Nanobody variants against dephospho-CoA kinase

Target, dephospho-CoA kinase from Clostridia: MLKIGLTGGIGSGKSTISEMLSKRGFDIIDADIVAREVLNKYPEIICEIKKNFGETFVDENNKLKRRELGNFIFAVQEKRKKYEEIIMPFIVKDIFYRINQLDEKGKEVCIIDAATLIENNLHKYMDVNILVWVDSLTQFERIKNRDKLPHSEILNRINSQMSLEEKIKFADYTIDNSKSLKDTEEELNITLREIGRNFRGVKCLSNLGTN

Starting nanobody, numbered sequentially along its chain: EVQLVESGGGVVQPGGSLRLSCAASGFTFSEYRMYWYRQAAGIERELIASIFWDIFRYYVDSVKGRFTISRDNSENTMYLQMNSLRAEDTGLYYCAKKTTDIEERLKYPGRLNLVWGQGTLVTVSS

Backbone model:
């Protein structure tokens, strides 16, 4: 099973590439979806949330009040990091379970789509890592149009995470999503073709060079 | 300046063994996926093995079970142990890594943009 990590940064448009891959029939494991689903799979998570954030975020049925917890956790970077430390081992476990299920079905490739692929060390488990890139001007303008924030606050958000320049050293391939959708799709085609040339035992990639 | 220097090639009989080394400098070695490629006469370079972090290894089917890739991050060195060598393993063996040059990575989208060593020759003949 060839494991392809897909990541990006704030304003890079990673979801555009993920959607293109999905339309082509690639199996995608979305780490954000996994992160939500593990909350229902692993009771240990509820215990850890109570220990670290209090019982306020758990209802009478011992289920998480997800909206309230999300608002509380993602307001402060310190609380986000603590939450991620709690949940990440379960996310990794569940991702590898899903990879093994695909492998048992004879699937040759899967995409691990994770915004925090590098930050949470998921990139280390991938055969290939792809970074969805955006130039600084386009990144800024996309965030400005989306979030309607002052210039300085946009820069603070960009600068509060690992930069795309830092991420690129952990990526095997880069797809520049600064231009048109057609240009981005062409770069995806080139990338998949080059992966197929390098990983010649992966039959489902060997035909992509013609399209 | 990035430098990759292969060594350990030579002439060996079929069924023999060789150990190739790649000495690396000019970058933070432990942070990069490292690759072994080979090139037989008249053929494009072929990816045969790769390694990330000392644990995550890839092998092309033709070398699985015969070749072992490894690395020593304290010595900035990657290795390829080649056992049960065959005539078709004859070729020039290169180590490689991605360039650190962001402008080059963006100029050639969808490519690995590799930095190469000089290669070391392996000849398998009776």
């Amino acid at each position: 099973m060839l494991k392809i990590g897909l990541t990006g940064g704030i304003g890079s448009g990673k979801s555009t590439i993920s959607e293109m891959l999905s339309k082509r029939g690639f199996d995608i494991i979305d780490a954000d979806i996994v992160a939500r689903e593990v909350l229902n799979k692993y009771p240990e998570i509820i215990c850890e949330i109570k220990k670290n954030f209090g019982e306020t975020f758990v209802d009478e049925n011992n289920k998480l009040k997800r909206r309230e917890l999300g608002n509380f956790i993602f307001a402060v970077q310190e609380k986000r990091k603590k939450y991620e430390e709690i949940i990440m081992p379960f996310i990794v476990k569940d991702i590898f379970y899903r990879i093994n299920q695909l492998d048992e079905k004879g699937k040759e490739v899967c995409i691990i789509d994770a915004a925090t692929l590098i930050e949470n060390n998921l990139h280390k488990y991938m055969d290939v890592n792809i970074l969805v890139w955006v130039d600084s001007l386009t990144q800024f303008e996309r965030i400005k149009n989306r979030d309607k924030l002052p210039h300085s606050e946009i820069l603070n958000r960009i600068n509060s995470q690992m930069s795309l320049e830092e991420k690129i050293k952990f990526a095997d391939y880069t797809i520049d999503n600064s231009k048109s959708l057609k240009d981005t799709e062409e770069e995806l085609n080139i990338t998949l073709r080059e992966i197929g040339r390098n990983f010649r035992g992966v039959k489902c990639l060997s035909n992509l060079g013609t399209n | 300046e990035v430098q990759l220097v292969e060594s350990g090639g030579g002439v060996v009989q079929p069924g023999g063994s060789l150990r190739l080394s790649c000495a690396a400098s000019g970058f933070t070695f432990s942070e990069y996926r490292m690759y072994w490629y080979r090139q037989a006469a008249g053929i494009e370079r072929e990816l045969i093995a790769s390694i990330f972090w000392d644990i995550f290894r890839y092998y092309v089917d033709s070398v699985k079970g015969r070749f072992t890739i490894s690395r020593d991050n304290s010595e900035n060195t990657m290795y390829l142990q080649m056992n049960s060598l065959r005539a078709e393993d004859t070729g020039l063996y290169y180590c490689a890594k991605k360039t650190t040059d962001i402008e080059e990575r963006l100029k050639y989208p969808g490519r690995l943009n590799l930095v190469w060593g000089q290669g070391t020759l392996v000849t398998v003949s009776s």

Every structure and binding outcome described here is computed rather than measured.

1. What's the binding verdict on the nanobody mutation I102->V? Prediction: unfavorable, with weaker binding than the reference (the best design so far, here the start). In CDR3, I102 rests against the target's helical residues E165 and I168. Valine is one carbon shorter and may fill that space less well, but the variant cannot be placed reliably on the target. The reference stays.

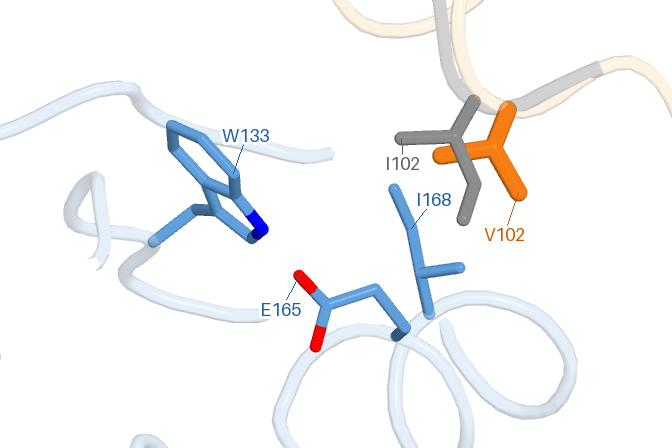
I102->V near target W133, E165 and I168, with the old side chain gray, the new one orange and target residues blue. The close-ups each come from a single predicted structure, whose polar contacts are dashed; a bond that most other predictions lack is treated as absent in the text.

2. Would the variant with Y32->Q and F52->Y bind more weakly than the reference, or more strongly? Prediction: more strongly, most likely. Position 32 only grazes target K169 in both designs, and either ring at 52 lies against target H123 and K124. Elsewhere, hydrogen bonds from binder K98 to target A171 and from binder R105 to target T174 disappear, so the contacts do not explain the gain. Both mutations enter the reference.

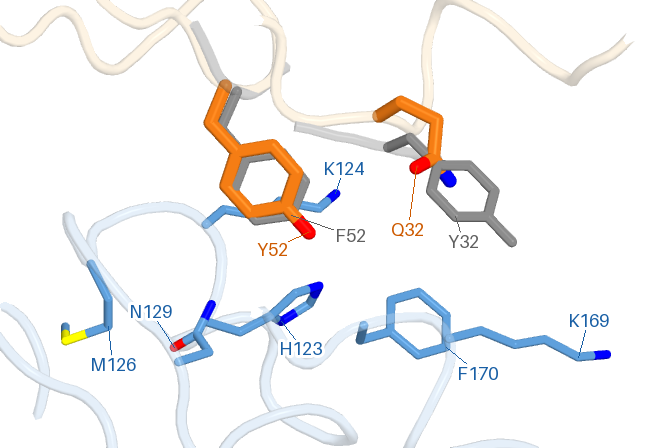
F52->Y and Y32->Q near target H123, K124 and K169.

3. With R33->M, R105->E and G110->H, is binding increased, decreased or unchanged? Prediction: greatly decreased. R33 forms a salt bridge with target D172, and all three original residues hydrogen-bond to the target's backbone: R33 at M126 and D127, R105 at I168 and A171, and G110 at T174. Methionine and glutamate side chains cannot donate such bonds, and histidine may crowd a close backbone approach. No dependable complex emerges to check this against, and the variant is dropped.

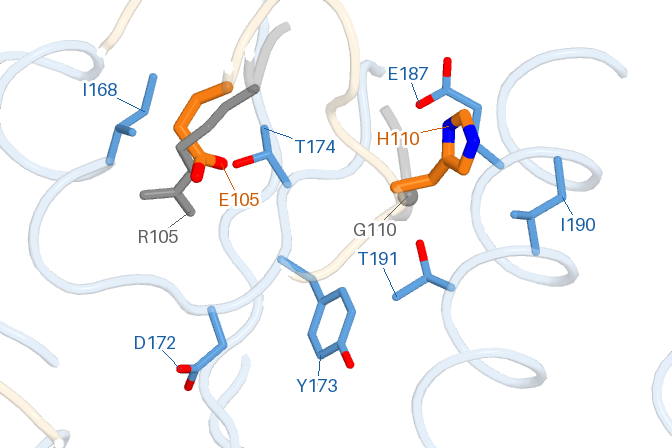
G110->H and R105->E near target I168, D172 and T174.

4. Does the K98->P variant hold onto the target as well as the reference? Prediction: yes, and far better. Proline gives up lysine's hydrogen bond to the backbone of target K169 but stays against target D172. Other binder residues now engage K169: E31 through a salt bridge, Q32 through a hydrogen bond to its backbone, and T100 through packing. Removing a positive charge near this target lysine may help the loops settle, although binder E44 loses its salt bridge with target R197. This variant becomes the reference.

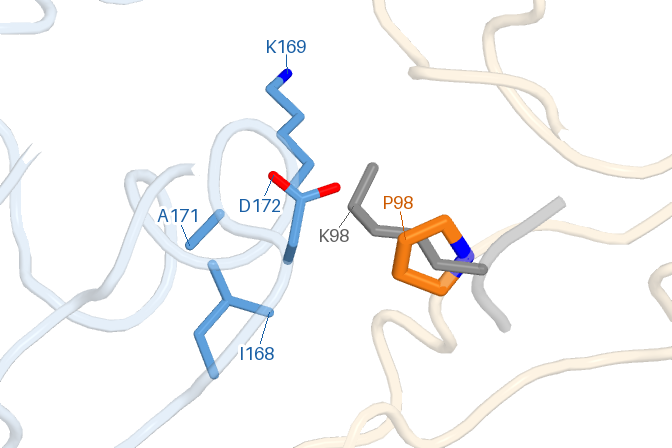
K98->P near target K169, A171 and D172.

5. What are Q32->D and R33->K likely to do to binding? Prediction: diminish it sharply. D32 loses glutamine's bond to the backbone of target K169, and binder E31 loses its salt bridge there. K33 still pairs with target D172 and bonds to the target backbone at D127, but no longer at M126. Lysine may be unable to span the same acceptors as arginine's broad tip, though either mutation could drive the decline. Neither is kept.

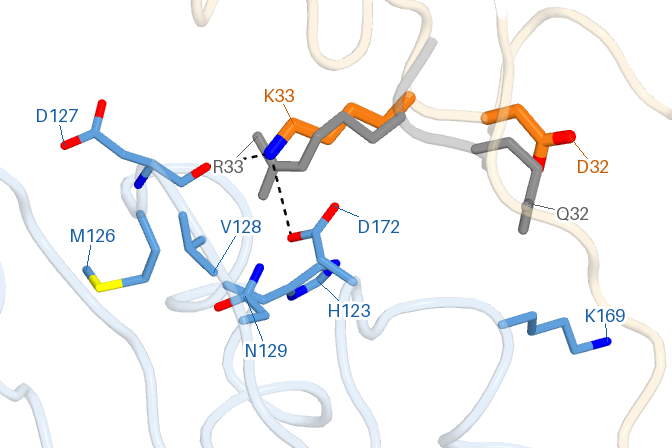
R33->K and Q32->D near target M126, D127, K169 and D172.

6. What's the binding verdict on I102->R with L106->Y? Prediction: unfavorable, with much weaker binding. R102 still touches target W133 and I168 but leaves E165, despite their opposite charges. Y106 adds a hydrogen bond to target W133 and loses contact with target D176. This largely nonpolar patch may prefer aliphatic side chains to larger, more polar ones. The reference is unchanged.

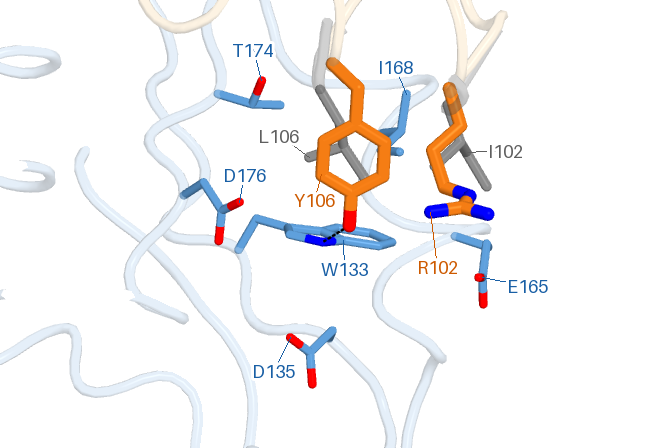
I102->R and L106->Y near target W133, E165, I168 and D176.

7. Would the variant with Y52->L, Y58->I and P109->N bind more weakly than the reference, or more strongly? Prediction: far more weakly. Each mutation removes a ring that lies on the target: Y52 on H123 and K124, Y58 on F199, and P109 on E187. Poorer shape matching is plausible, but the modelled complex is too uncertain to show it. All three are discarded.

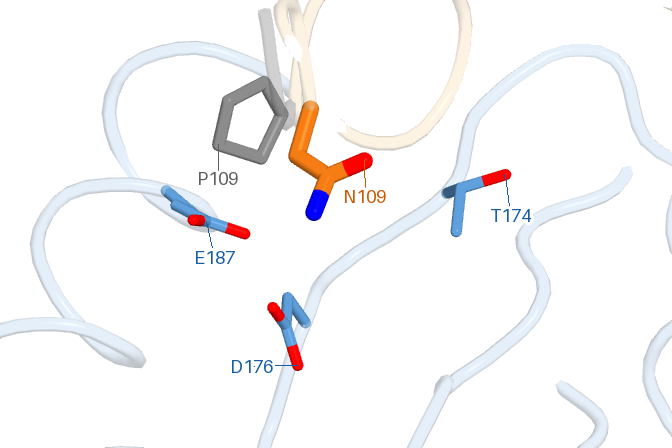
P109->N near target T174, D176 and E187.

8. Do R33->Y and Y58->V leave binding increased, decreased or unchanged? Prediction: decreased. Y33 finds hydrogen bonds to target N129 and the H123 backbone, but gives up arginine's backbone bonds and its salt bridge with target D172. The short V58 no longer reaches target F199. New polar contacts, including a salt bridge from binder E46 to target R200, apparently do not compensate, and the reference stands.

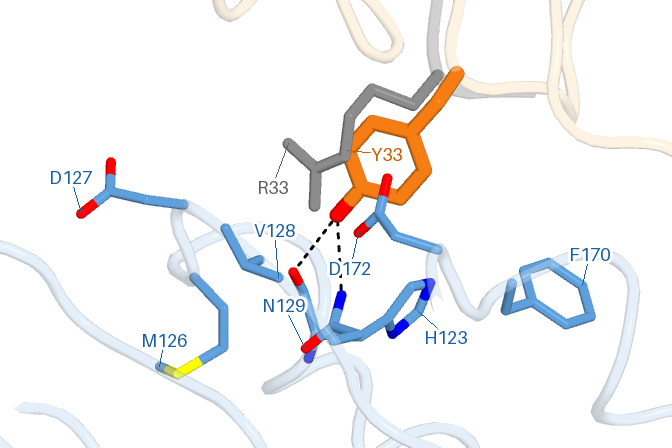
R33->Y near target H123, N129 and D172.

9. Does the variant with P109->L and L112->K hold onto the target as well as the reference? Prediction: no, it holds on less well. L109 still meets target E187, but K112 loses leucine's contacts with target D172, Y173 and E194. Between them, binder G110 loses its backbone pairing with target T174 and T191, and binder R111 its salt bridge with target E194. This stretch of CDR3 seems to loosen, and neither mutation is retained.

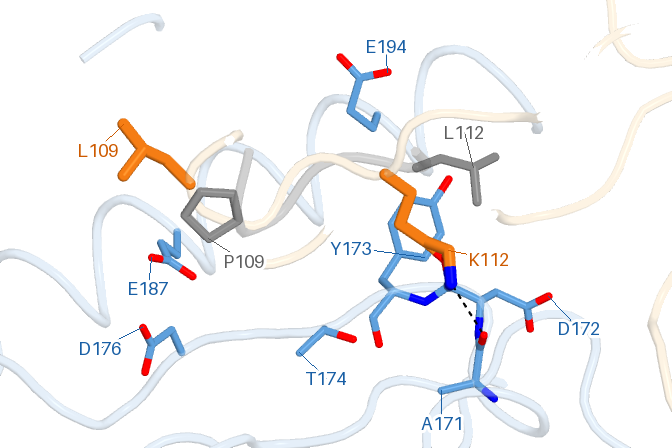
L112->K and P109->L near target Y173, T174, E187 and E194.

10. What's R33->L likely to do to binding? Prediction: diminish it. Leucine still touches target D172 but can form neither the salt bridge there nor the hydrogen bonds to the target backbone at M126 and D127. Because this mutation comes alone, it is the clearest sign that the site favors a positively charged hydrogen-bond donor. R33 stays.

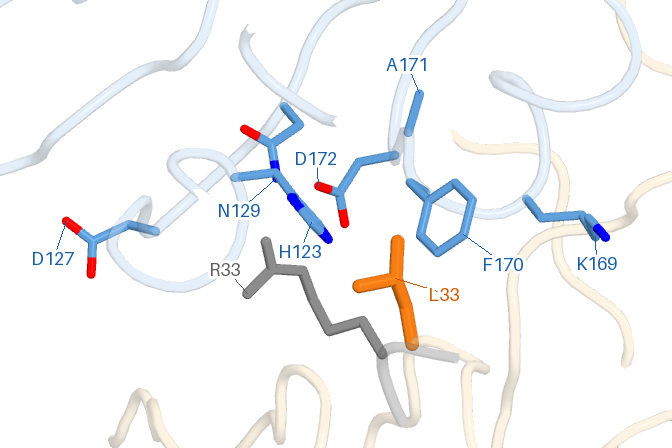
R33->L near target D127, N129 and D172.

11. What's the binding verdict on I55->L, I102->V and P109->H? Prediction: unfavorable, with much weaker binding. L55 slips away from target Y125, and V102 keeps target E165 and I168 but loses W133. H109 gains a hydrogen bond to target E187, while binder E31 loses its salt bridge with target K169. Valine at 102 also fares worse alone in variant 1, so it probably contributes. The reference remains.

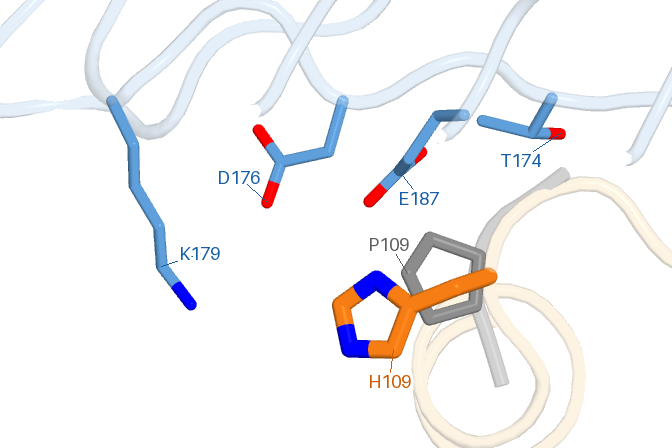
P109->H near target T174, D176 and E187.

12. Would the variant with R33->G, Y58->D and G110->S bind more weakly than the reference, or more strongly? Prediction: far more weakly. Glycine removes the arginine that links target M126, D127 and D172, and aspartate puts a charge where a ring meets target F199. Serine adds bulk where the binder's backbone pairs with target T174 and T191. Any of these could hurt, but there is no trustworthy bound arrangement to inspect. None carries forward.

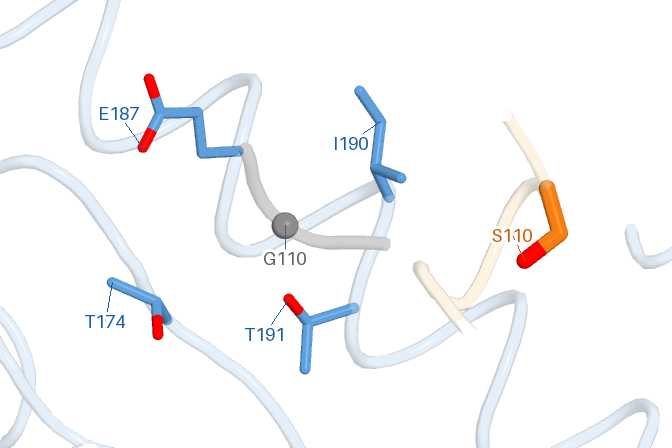
G110->S, laid onto the reference's pose, near target T174, E187 and T191.

13. With L106->R and R111->I, is binding increased, decreased or unchanged? Prediction: decreased. R106 stays on target W133 but leaves D176, and binder I102 loses its own contact with W133. I111 only brushes the target helix bearing I190 and E194, and cannot replace arginine's salt bridge with E194. Lost packing and lost charge pairing may both matter. The reference is kept.

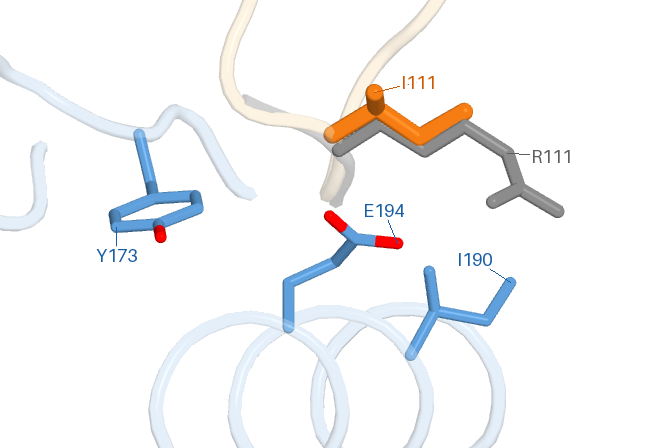
R111->I near target Y173, I190 and E194.

14. Does the variant with Y35->R, R105->G and L106->Y hold onto the target as well as the reference? Prediction: no, far less well. In the reference, Y35 hydrogen-bonds to target D172, R105 bonds to target T174 and the backbone of I168 and A171, and L106 leans on target W133. Glycine cannot supply R105's side-chain bonds, a plausible cost, but the variant's placement is unresolved and the mutations cannot be judged separately. It is set aside.

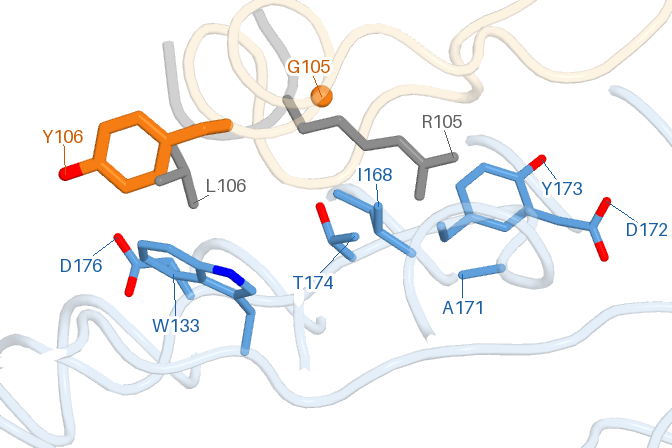
R105->G and L106->Y near target W133, I168, A171 and T174.

15. What are Y52->F, F56->N and P98->I likely to do to binding? Prediction: enhance it. F52 still lies against target H123 and K124, and I98 against target D172. N56 keeps phenylalanine's contacts with target M126 and D127 and adds hydrogen bonds to D127 and the Y125 backbone. Binder E44 regains its salt bridge with target R197, while binder E31 loses its own with target K169. The amide plausibly suits this polar edge, though its effect is not isolated. All three mutations enter the reference.

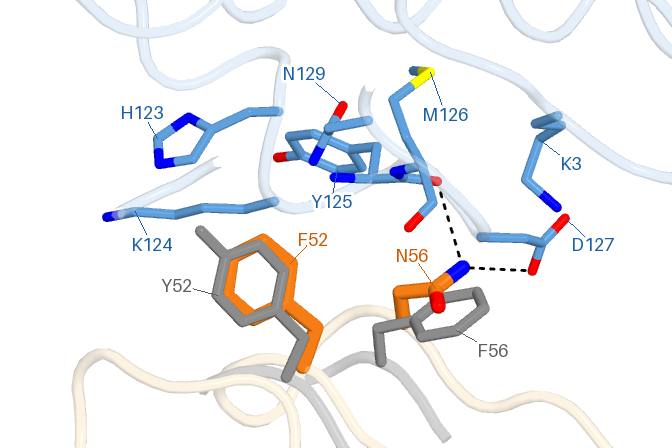
F56->N and Y52->F near target H123, K124, Y125 and D127.

The best design overall is variant 15, which differs from the start by Y32->Q, F56->N and K98->I. It is predicted to bind far better than the start, through a confidently modelled interface.

Final nanobody: EVQLVESGGGVVQPGGSLRLSCAASGFTFSEQRMYWYRQAAGIERELIASIFWDINRYYVDSVKGRFTISRDNSENTMYLQMNSLRAEDTGLYYCAKITTDIEERLKYPGRLNLVWGQGTLVTVSS

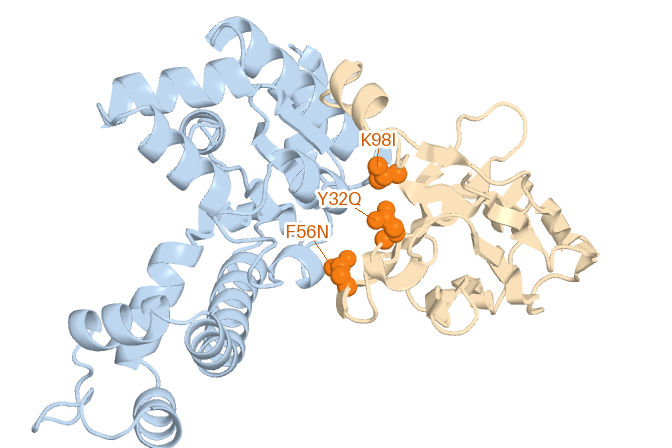
The final complex, with the target pale blue, the binder pale orange and side chains that differ from the start as orange spheres.

The predictions favor a binder that surrounds target D172, with a salt bridge from R33, a hydrogen bond from Y35, and nonpolar packing from L112 and position 98. Proline fares far better than lysine at 98, and isoleucine serves there in the best design. The target's backbone offers further anchors, met by the arginines at binder positions 33 and 105 and by glycine at 110.

Around this core, the favored binder has aliphatic I102 and L106 on the target's W133 and I168 patch, P109 against target E187, and Y58 against target F199. Phenylalanine or tyrosine at 52 covers target H123 and K124, and asparagine at 56 may help beside target D127. The predictions argue against replacing R33 or shortening I102. Less certainly, because those mutations come in combinations, they also discourage removing R105 or R111, enlarging G110, losing the rings at 52, 58 and 109, or putting charges at 102, 106 and 112.